The target is a DUF7344 domain-containing protein from Halobacteria.

Target sequence: MTVLDQAHGIPIDPDDAFHVMSNSRRRQVLLSLSQSEEPQTASELAREIAAIENLVAPSEVTGEQRTTVYVALIQSHLEMMDDLGVVDYDERGKRVEATEATKPVANHIREITSACYDPEGSE

Starting minibinder: SNPYYDRAKRLVERLRSRYDGLVPEDVIDELEELLEELEEAEDEEEQEEIFKRVVDLVFGAMFQAQVYKKREEEQ

Predicted structure:
Amino acid sequence: MTVLDQAHGIPIDPDDAFHVMSNSRRRQVLLSLSQSEEPQTASELAREIAAIENLVAPSEVTGEQRTTVYVALIQSHLEMMDDLGVVDYDERGKRVEATEATKPVANHIREITSACYDPEGSE
Amino acid sequence: SNPYYDRAKRLVERLRSRYDGLVPEDVIDELEELLEELEEAEDEEEQEEIFKRVVDLVFGAMFQAQVYKKREEEQ
């Protein structure tokens, strides 16, 4: 069962997929890591996410805006995502790396995002 | 009513239309409860917060449904 799931599909259990993907910050972590071949820190991810959430450039993110996201990442999201194998999180260094699952899952996020905009037959 | 409610309602309708039969009933029930809360909310900050919960839940449901579909297509 597990080998077929890994070899033929999106490498995440459907129930885990629902839980991981029901949060915009977790989705953005996957998107950011899929575009980079380098580890990223939780602080760097927090600034990027805060910029998106507040519709500002990363250089305009306030310390409070970044800290709010940072706390959520280190207290909840990154450990959960590491447990499920969609990222590799080093808690001591607060560094996050992609796994073999990161890019396939991120590609699927992009597919769903396109479907949510409904390019045909929208109002 | 409010524009967040109209947008949330449309998003839920899209989920049901596109992924009929692939969305767990308890997820649909939770979305309907959120829509009721959103319709009754009078504070814009509260409306926006509830709307974001609807968006996240719908995205999770769509992603899950698509995982099922991709596994079936590879059989």
């Amino acid at each position: 069962m597990t080998v077929l799931d890994q070899a033929h599909g999106i490498p995440i259990d459907p129930d885990d997929a629902f839980h991981v993907m029901s949060n915009s910050r977790r989705r953005q972590v996957l998107l950011s890591l899929s575009q980079s071949e380098e580890p990223q820190t939780a602080s760097e991810l927090a600034r990027e996410i805060a910029a998106i959430e507040n519709l500002v450039a990363p250089s305009e993110v306030t310390g409070e805006q970044r800290t709010t996201v940072y706390v959520a990442l280190i207290q909840s999201h990154l450990e959960m995502m590491d447990d499920l194998g969609v990222v590799d999180y080093d808690e001591r260094g607060k560094r996050v790396e992609a796994t073999e699952a990161t890019k396939p899952v991120a590609n699927h996020i992009r597919e769903i995002t396109s479907a949510c905009y409904d390019p045909e037959g929208s109002e | 009513s409010n524009p967040y409610y109209d947008r949330a309602k449309r998003l839920v309708e899209r989920l049901r239309s596109r992924y009929d039969g692939l969305v767990p009933e308890d997820v649909i029930d939770e979305l309907e409860e959120l829509l009721e809360e959103l319709e009754e909310a009078e504070d814009e900050e509260e409306q926006e917060e509830i709307f974001k919960r609807v968006v996240d839940l719908v995205f999770g449901a769509m992603f899950q449904a698509q995982v099922y579909k991709k596994r079936e297509e590879e059989q």

All structures and binding effects here are computed rather than measured, so they may be mistaken.

Problem: The binder's Phe59, on helix 3, rests against the target's Arg27, Ile109, Ile112 and Thr113. Is swapping phenylalanine 59 to tyrosine bad news for binding?

Solution: No, predicted binding rises, and this variant becomes the incumbent, the design to build on and beat. Tyr59 trades Ile109 for target Met21 and hydrogen-bonds to Thr113. Its hydroxyl probably adds a polar anchor while the ring keeps packing.

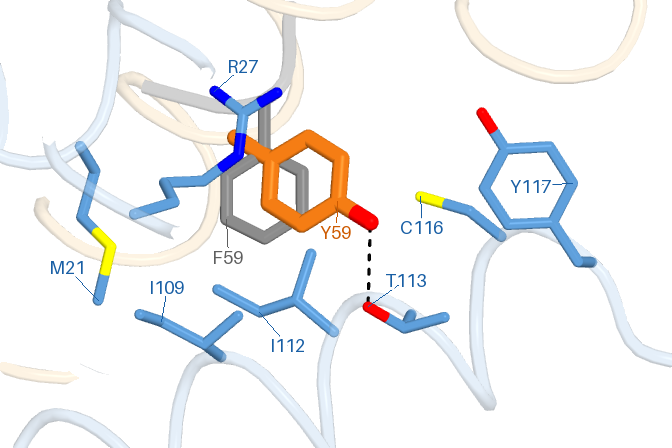
Phenylalanine 59 to tyrosine, old side chain gray and new orange, with target Met21, Arg27, Ile112 and Thr113 in blue. Here and below, any dashes link polar atoms that lie close in one sampled model; the discussion ignores those that don't recur across predictions.

Problem: Binder Ala61 only grazes target Phe18. Does alanine 61 to leucine weaken or strengthen the grip?

Solution: It weakens the predicted grip, so the incumbent stays. Leu61 does pack against Phe18, which leaves the loss unexplained by contacts.

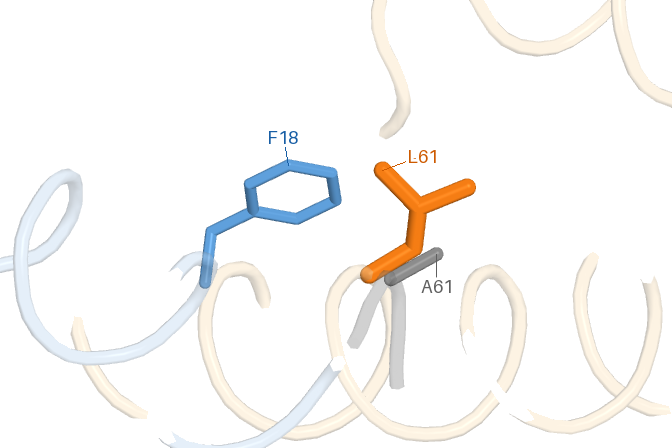
Alanine 61 to leucine, beside target Phe18.

Problem: Binder Leu11 touches target Cys116, while binder Phe63 sits among target Ile10, Ile12, Ala17, Met21, Val105 and His108. What follows from leucine 11 to phenylalanine with phenylalanine 63 to leucine?

Solution: Greatly reduced predicted binding, and neither swap is kept. The binder cannot be placed reliably. Leucine may underfill the largely hydrophobic pocket, or Phe11 may crowd its neighbours.

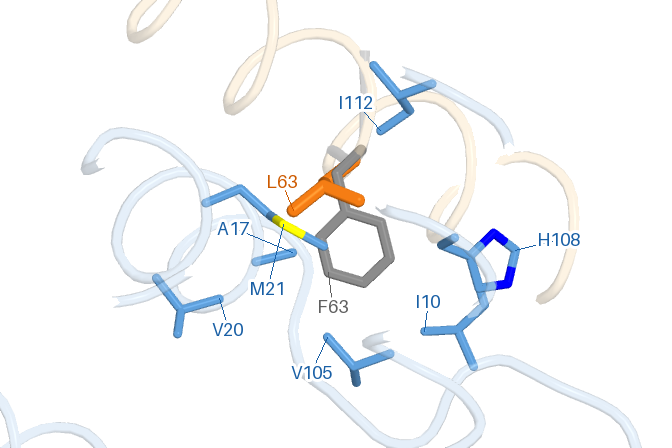
Phenylalanine 63 to leucine, overlaid on the earlier pose, with target Ala17, Met21 and Val105.

Problem: Binder Phe63 occupies that same pocket. Is phenylalanine 63 to tyrosine bad news?

Solution: Yes, predicted binding suffers badly, and Phe63 stays. The binder docks differently, with Tyr63 against target Ser24, Ile52 and Glu53, hydrogen-bonding to the last. The original pocket probably accommodates a hydroxyl poorly.

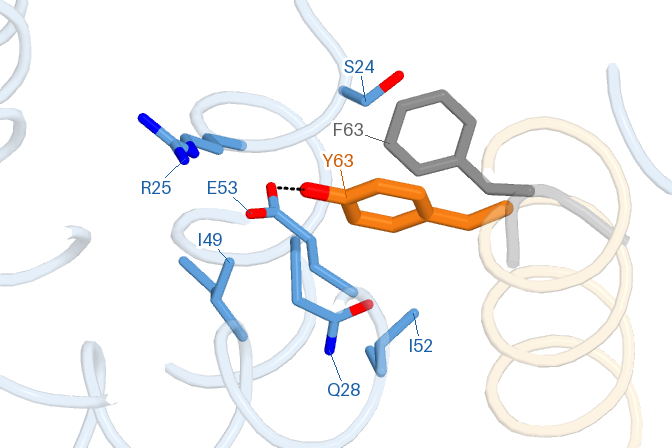
Phenylalanine 63 to tyrosine, the old binder overlaid on the new pose, with target Ser24, Ile52 and Glu53.

Problem: On binder helix 1, Arg7 brushes target Tyr117, while Arg14 hydrogen-bonds to the backbone of target Ala115 and Asp118 and pairs with Glu120. Do arginine 7 to glutamate and arginine 14 to glutamate loosen or tighten the hold?

Solution: They loosen the modelled hold sharply and are dropped. No dependable pose emerges. Two charge reversals near an acidic stretch of target plausibly bring repulsion.

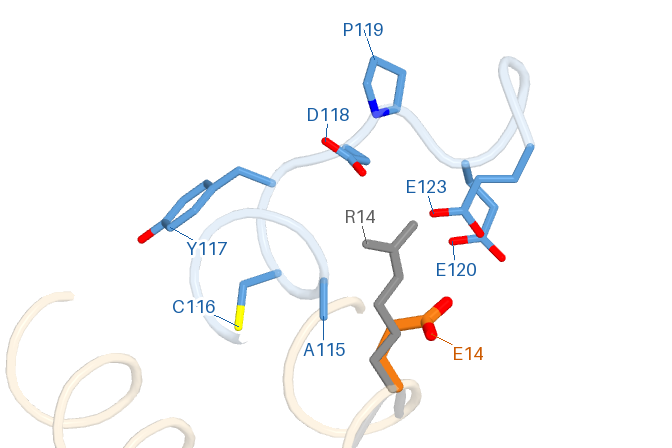
Arginine 14 to glutamate, overlaid on the earlier pose, with target Ala115, Asp118 and Glu120.

Problem: Binder Tyr59 contacts target Met21, Arg27, Ile112 and Thr113, and binder Val67 meets target Ile10 and Pro14. What is the consequence of tyrosine 59 to methionine with valine 67 to leucine?

Solution: Reduced predicted binding, so the incumbent stands. Met59 retains only Arg27 and Ile112, and Leu67 only Pro14. Binder Gln64 and Arg71 lose bonds to the target backbone, though new polar contacts reach target Asp13 and Asp15. Losing the Thr113 hydrogen bond may contribute.

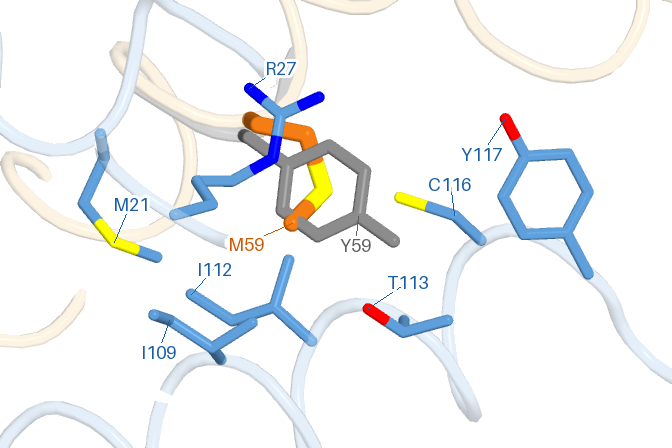
Tyrosine 59 to methionine, with target Arg27, Ile112 and Thr113.

Problem: Binder Met62 lies against target Ile112 and Cys116, and binder Lys70 against target Ile10. Do methionine 62 to phenylalanine and lysine 70 to alanine spell trouble?

Solution: No, computed binding improves, and both join the incumbent. Phe62 keeps both partners and adds target Ala115, while Ala70 makes no lasting contact. Binder Arg14, Phe63 and Val67 also gain packing. The ring may cover this target helix better, though neither swap is tested alone.

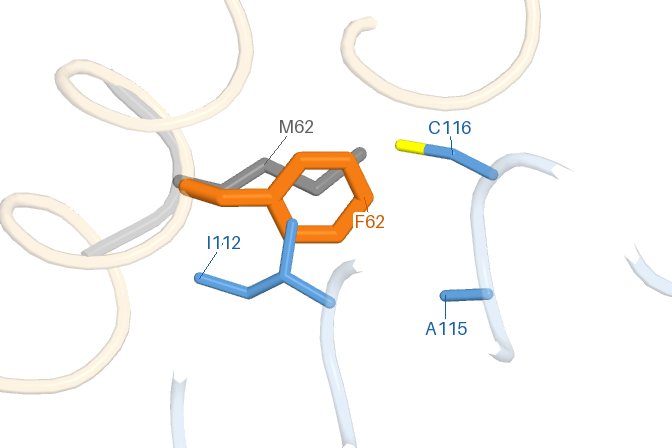
Methionine 62 to phenylalanine, with target Ile112, Ala115 and Cys116.

Problem: Binder Ala61 skims target Phe18, and binder Gln66 touches and hydrogen-bonds to target His108. Do alanine 61 to leucine and glutamine 66 to alanine weaken or strengthen the grip?

Solution: They greatly weaken it in the prediction and are discarded. Leu61 again meets Phe18, while Ala66 scarcely reaches target Leu4, Ala7 and His108. Leu61 alone costs less on the earlier incumbent, suggesting that the His108 bond matters.

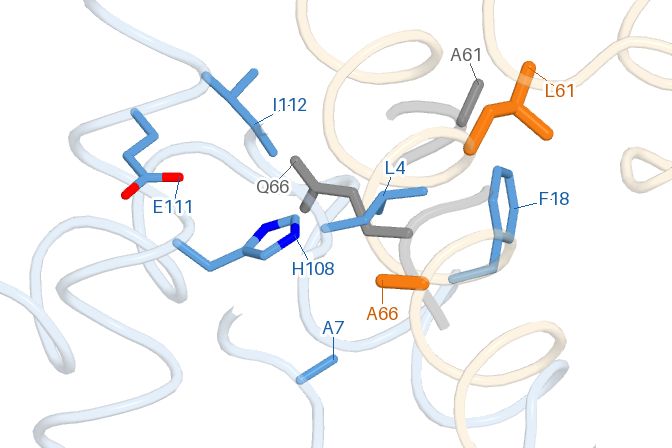
Alanine 61 to leucine and glutamine 66 to alanine, with target Phe18 and His108.

Problem: Binder Asp56 touches the target's Ser22 and Asn23, hydrogen-bonds to its Ser24 backbone and forms a salt bridge with its Arg27. What does aspartate 56 to glycine do to binding?

Solution: Predicted binding falls steeply, so Asp56 stays. Gly56 merely brushes target Met21, Ser22 and Arg27. The likely cost is the lost polar network, and glycine may also loosen the binder's helix.

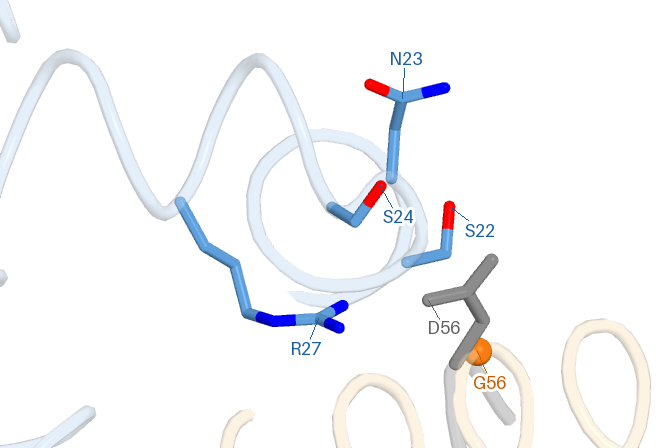
Aspartate 56 to glycine, with target Ser22, Asn23, Ser24 and Arg27.

Problem: Binder Arg10 just reaches target Glu120, and binder Tyr59 lies among target Met21, Arg27, Ile112 and Thr113. Are arginine 10 to glutamine and tyrosine 59 to aspartate bad news?

Solution: Yes, expected binding suffers heavily, and the incumbent holds. The variant finds no convincing placement. Despite Arg27 nearby, a short acid probably cannot replace a ring against nonpolar side chains, though Gln10 may share the blame.

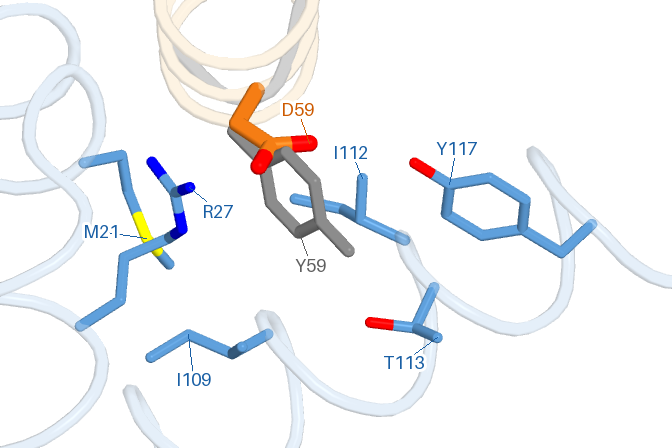
Tyrosine 59 to aspartate, overlaid on the earlier pose, with target Met21, Arg27 and Ile112.

Problem: Binder Asp56 pairs with target Arg27, and binder Tyr59 hydrogen-bonds to target Thr113. Do aspartate 56 to glutamate and tyrosine 59 to phenylalanine loosen or tighten the hold?

Solution: They loosen the predicted hold severely, and neither is kept. The pose is uncertain. Phe59 gives up the hydroxyl, but the starting design docks without it, so glutamate's extra length probably also fits poorly.

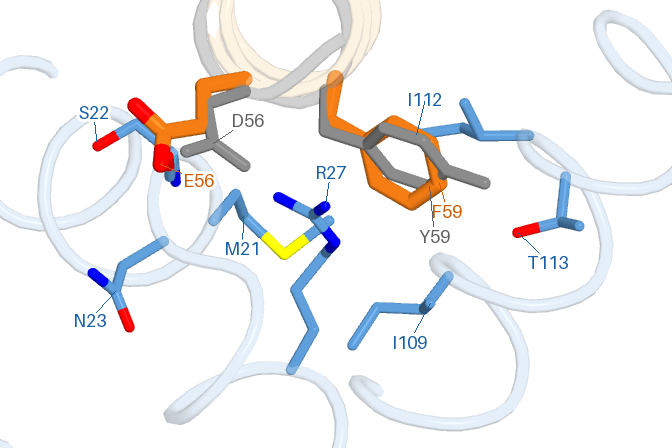
Aspartate 56 to glutamate and tyrosine 59 to phenylalanine, with target Asn23, Arg27 and Thr113.

Problem: Binder Arg7 now has no stable target partner, while binder Leu11 touches target Cys116 and Tyr117. What follows from arginine 7 to methionine with leucine 11 to methionine?

Solution: Enhanced predicted binding, and a new incumbent. Met7 settles against Tyr117 and Met11 keeps both contacts, although binder Tyr59 loses its packing against target Thr113. Flexible, nonpolar chains may mould around the Tyr117 ring, but their separate shares are unknown.

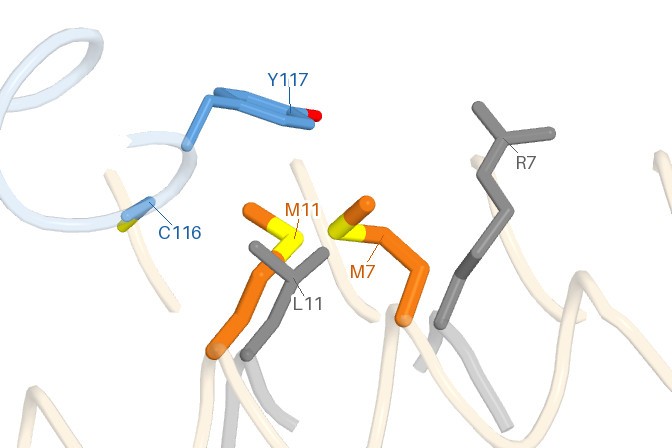
Arginine 7 to methionine and leucine 11 to methionine, with target Cys116 and Tyr117.

Problem: Binder Val67 rests on target Pro14 and Ala17, and binder Glu74 on target His8. Do valine 67 to arginine and glutamate 74 to serine spell trouble?

Solution: Yes, modelled binding drops sharply, and both are set aside. No trustworthy pose appears. A long, charged arginine may not suit valine's small nonpolar patch, and serine may fall short of His8.

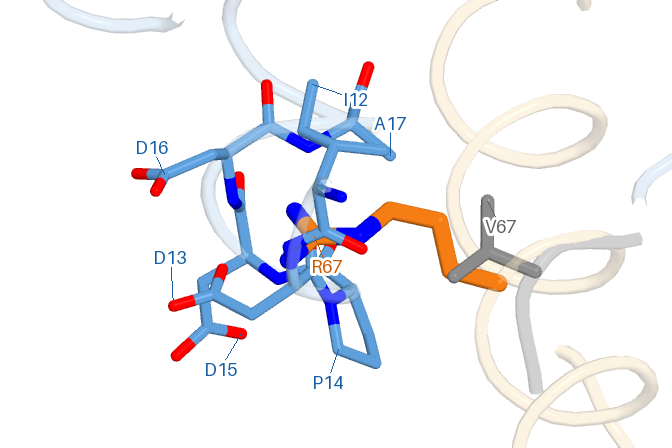
Valine 67 to arginine, overlaid on the earlier pose, with target Pro14 and Ala17.

Problem: Binder Asp56 engages target Ser24 and Arg27, and binder Phe63 nestles among target Ile10, Ala17, Val20, Met21, Val105 and His108. Do aspartate 56 to leucine and phenylalanine 63 to leucine weaken or strengthen the grip?

Solution: They greatly weaken the predicted grip, leaving the incumbent in place. The variant has no reliable docking. Leucine offers neither aspartate's charge nor phenylalanine's broad ring, so two anchors may fail together.

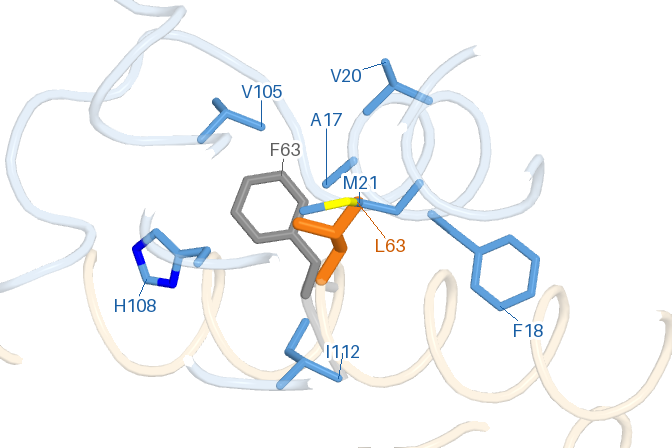
Phenylalanine 63 to leucine, overlaid on the earlier pose, with target Val20, Met21 and His108.

Problem: Binder Phe63 fills that pocket, while binder Glu73 has no regular target contact. What is the consequence of phenylalanine 63 to tryptophan with glutamate 73 to leucine?

Solution: Essentially unaltered predicted binding, so the incumbent remains. Trp63 keeps most of the pocket, trading target Ile10 for Ile12, and Leu73 reaches target Met1. Binder Gln66 loses its bond to target His108. The pocket seems to accept a larger ring, with gains and losses perhaps cancelling.

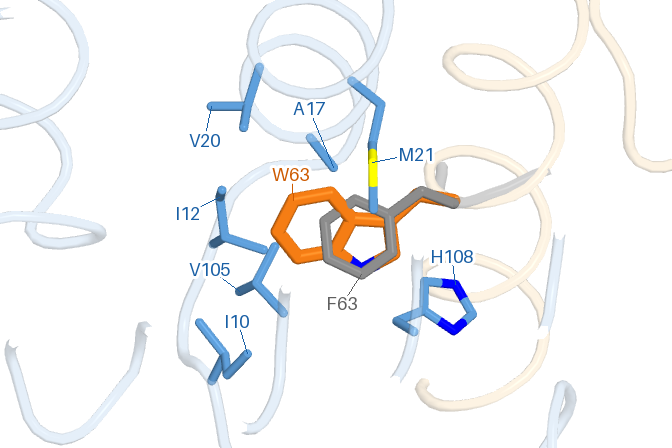
Phenylalanine 63 to tryptophan, with target Ile12, Met21, Val105 and His108.

Problem: Binder Gln64 touches target Pro14 and Phe18 and hydrogen-bonds to the Pro14 backbone, and binder Tyr68 also leans on Pro14. Are glutamine 64 to arginine and tyrosine 68 to phenylalanine bad news?

Solution: Yes, computed binding suffers greatly, and both are rejected. Arg64 now meets target Leu55, Phe68 grazes target Glu53, and binder Asp56 and Phe62 lose contacts. This suggests a displaced binder, perhaps because arginine cannot fit beside Pro14.

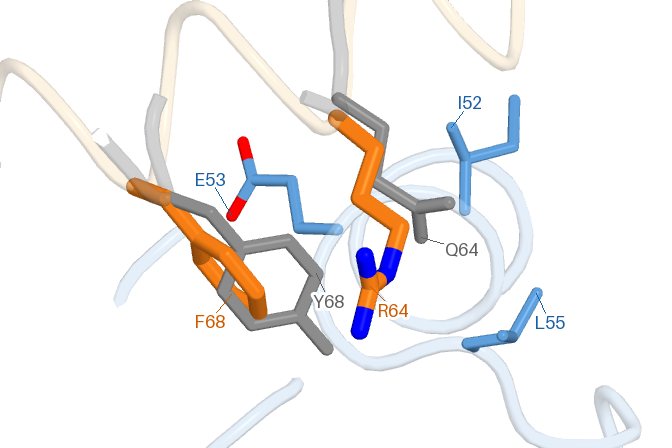
Glutamine 64 to arginine and tyrosine 68 to phenylalanine, the old binder overlaid on the new pose, with target Glu53 and Leu55.

Problem: Binder Ile28, on helix 2, has no persistent target contact, while binder Tyr59 touches target Arg27 and Ile112 and hydrogen-bonds to Thr113. Do isoleucine 28 to leucine and tyrosine 59 to methionine loosen or tighten the hold?

Solution: They loosen the expected hold and are not kept. Leu28 stays off the interface. Met59 contacts target Met21, Arg27, Ile109 and Ile112, but packing thins at binder Phe62, Phe63 and Gln66. The missing Thr113 bond is again a plausible cause.

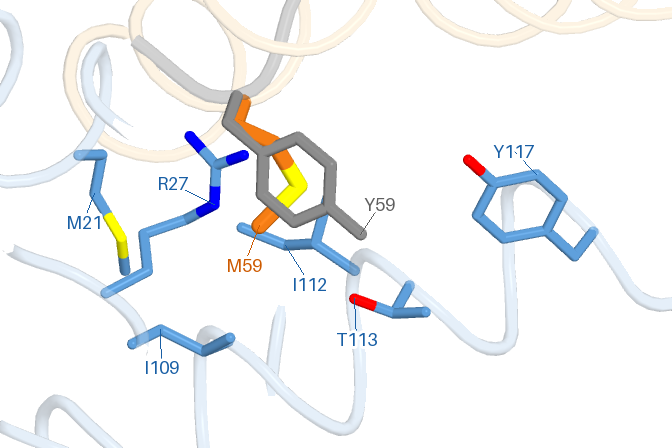
Tyrosine 59 to methionine, with target Met21, Ile109, Ile112 and Thr113.

Problem: Binder Gly60 lightly touches target Phe18, Met21 and Ser22, and binder Gln66 hydrogen-bonds to target His108. What follows from glycine 60 to valine with glutamine 66 to tryptophan?

Solution: Greatly reduced predicted binding, and the incumbent stands. Val60 presses on those three residues plus target Ala17, while Trp66 meets target Ala7 and His108 without the bond. Binder Val27, Asp56 and Phe63 each lose a contact, so the added bulk may wedge the proteins apart.

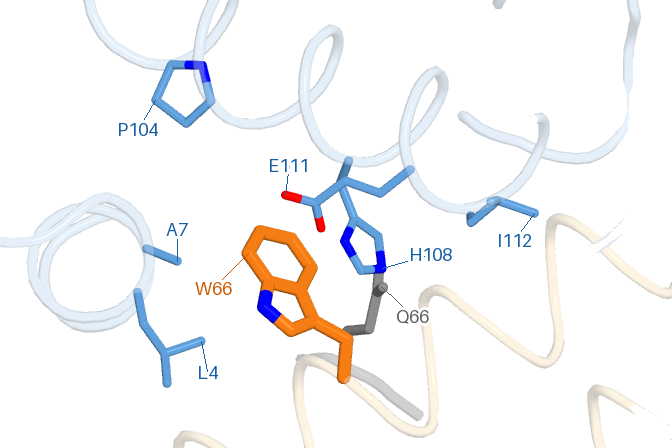
Glutamine 66 to tryptophan, with target Ala7 and His108.

The best design overall carries Met7, Met11, Tyr59, Phe62 and Ala70. It is predicted to bind far better than the start, with a confidently modelled interface.

Final sequence: SNPYYDMAKRMVERLRSRYDGLVPEDVIDELEELLEELEEAEDEEEQEEIFKRVVDLVYGAFFQAQVYKAREEEQ

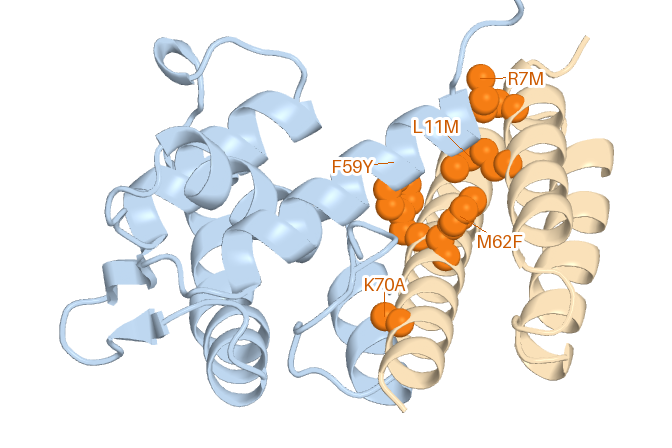
The final complex, target pale blue and binder pale orange, with side chains changed from the start as orange spheres.

What, then, does this target want? The predictions favor an interface carried by binder helix 3: a short acid at 56 for target Ser24 and Arg27, tyrosine at 59 for target Thr113, and phenylalanine, or possibly tryptophan, at 63 for the hydrophobic pocket. Paired swaps suggest, less firmly, phenylalanine at 62, hydrogen-bonding glutamines at 64 and 66, and compact valine at 67. On helix 1, they favor methionines at 7 and 11 against target Tyr117, with binder Arg14 retained.

The predictions argue against leucine at binder position 61, tyrosine at 63 and glycine at 56. With less certainty, they also discourage bulk at 60, a longer acid at 56, leucine at 63, arginine at 64 or 67, and acids at 7, 14 or 59.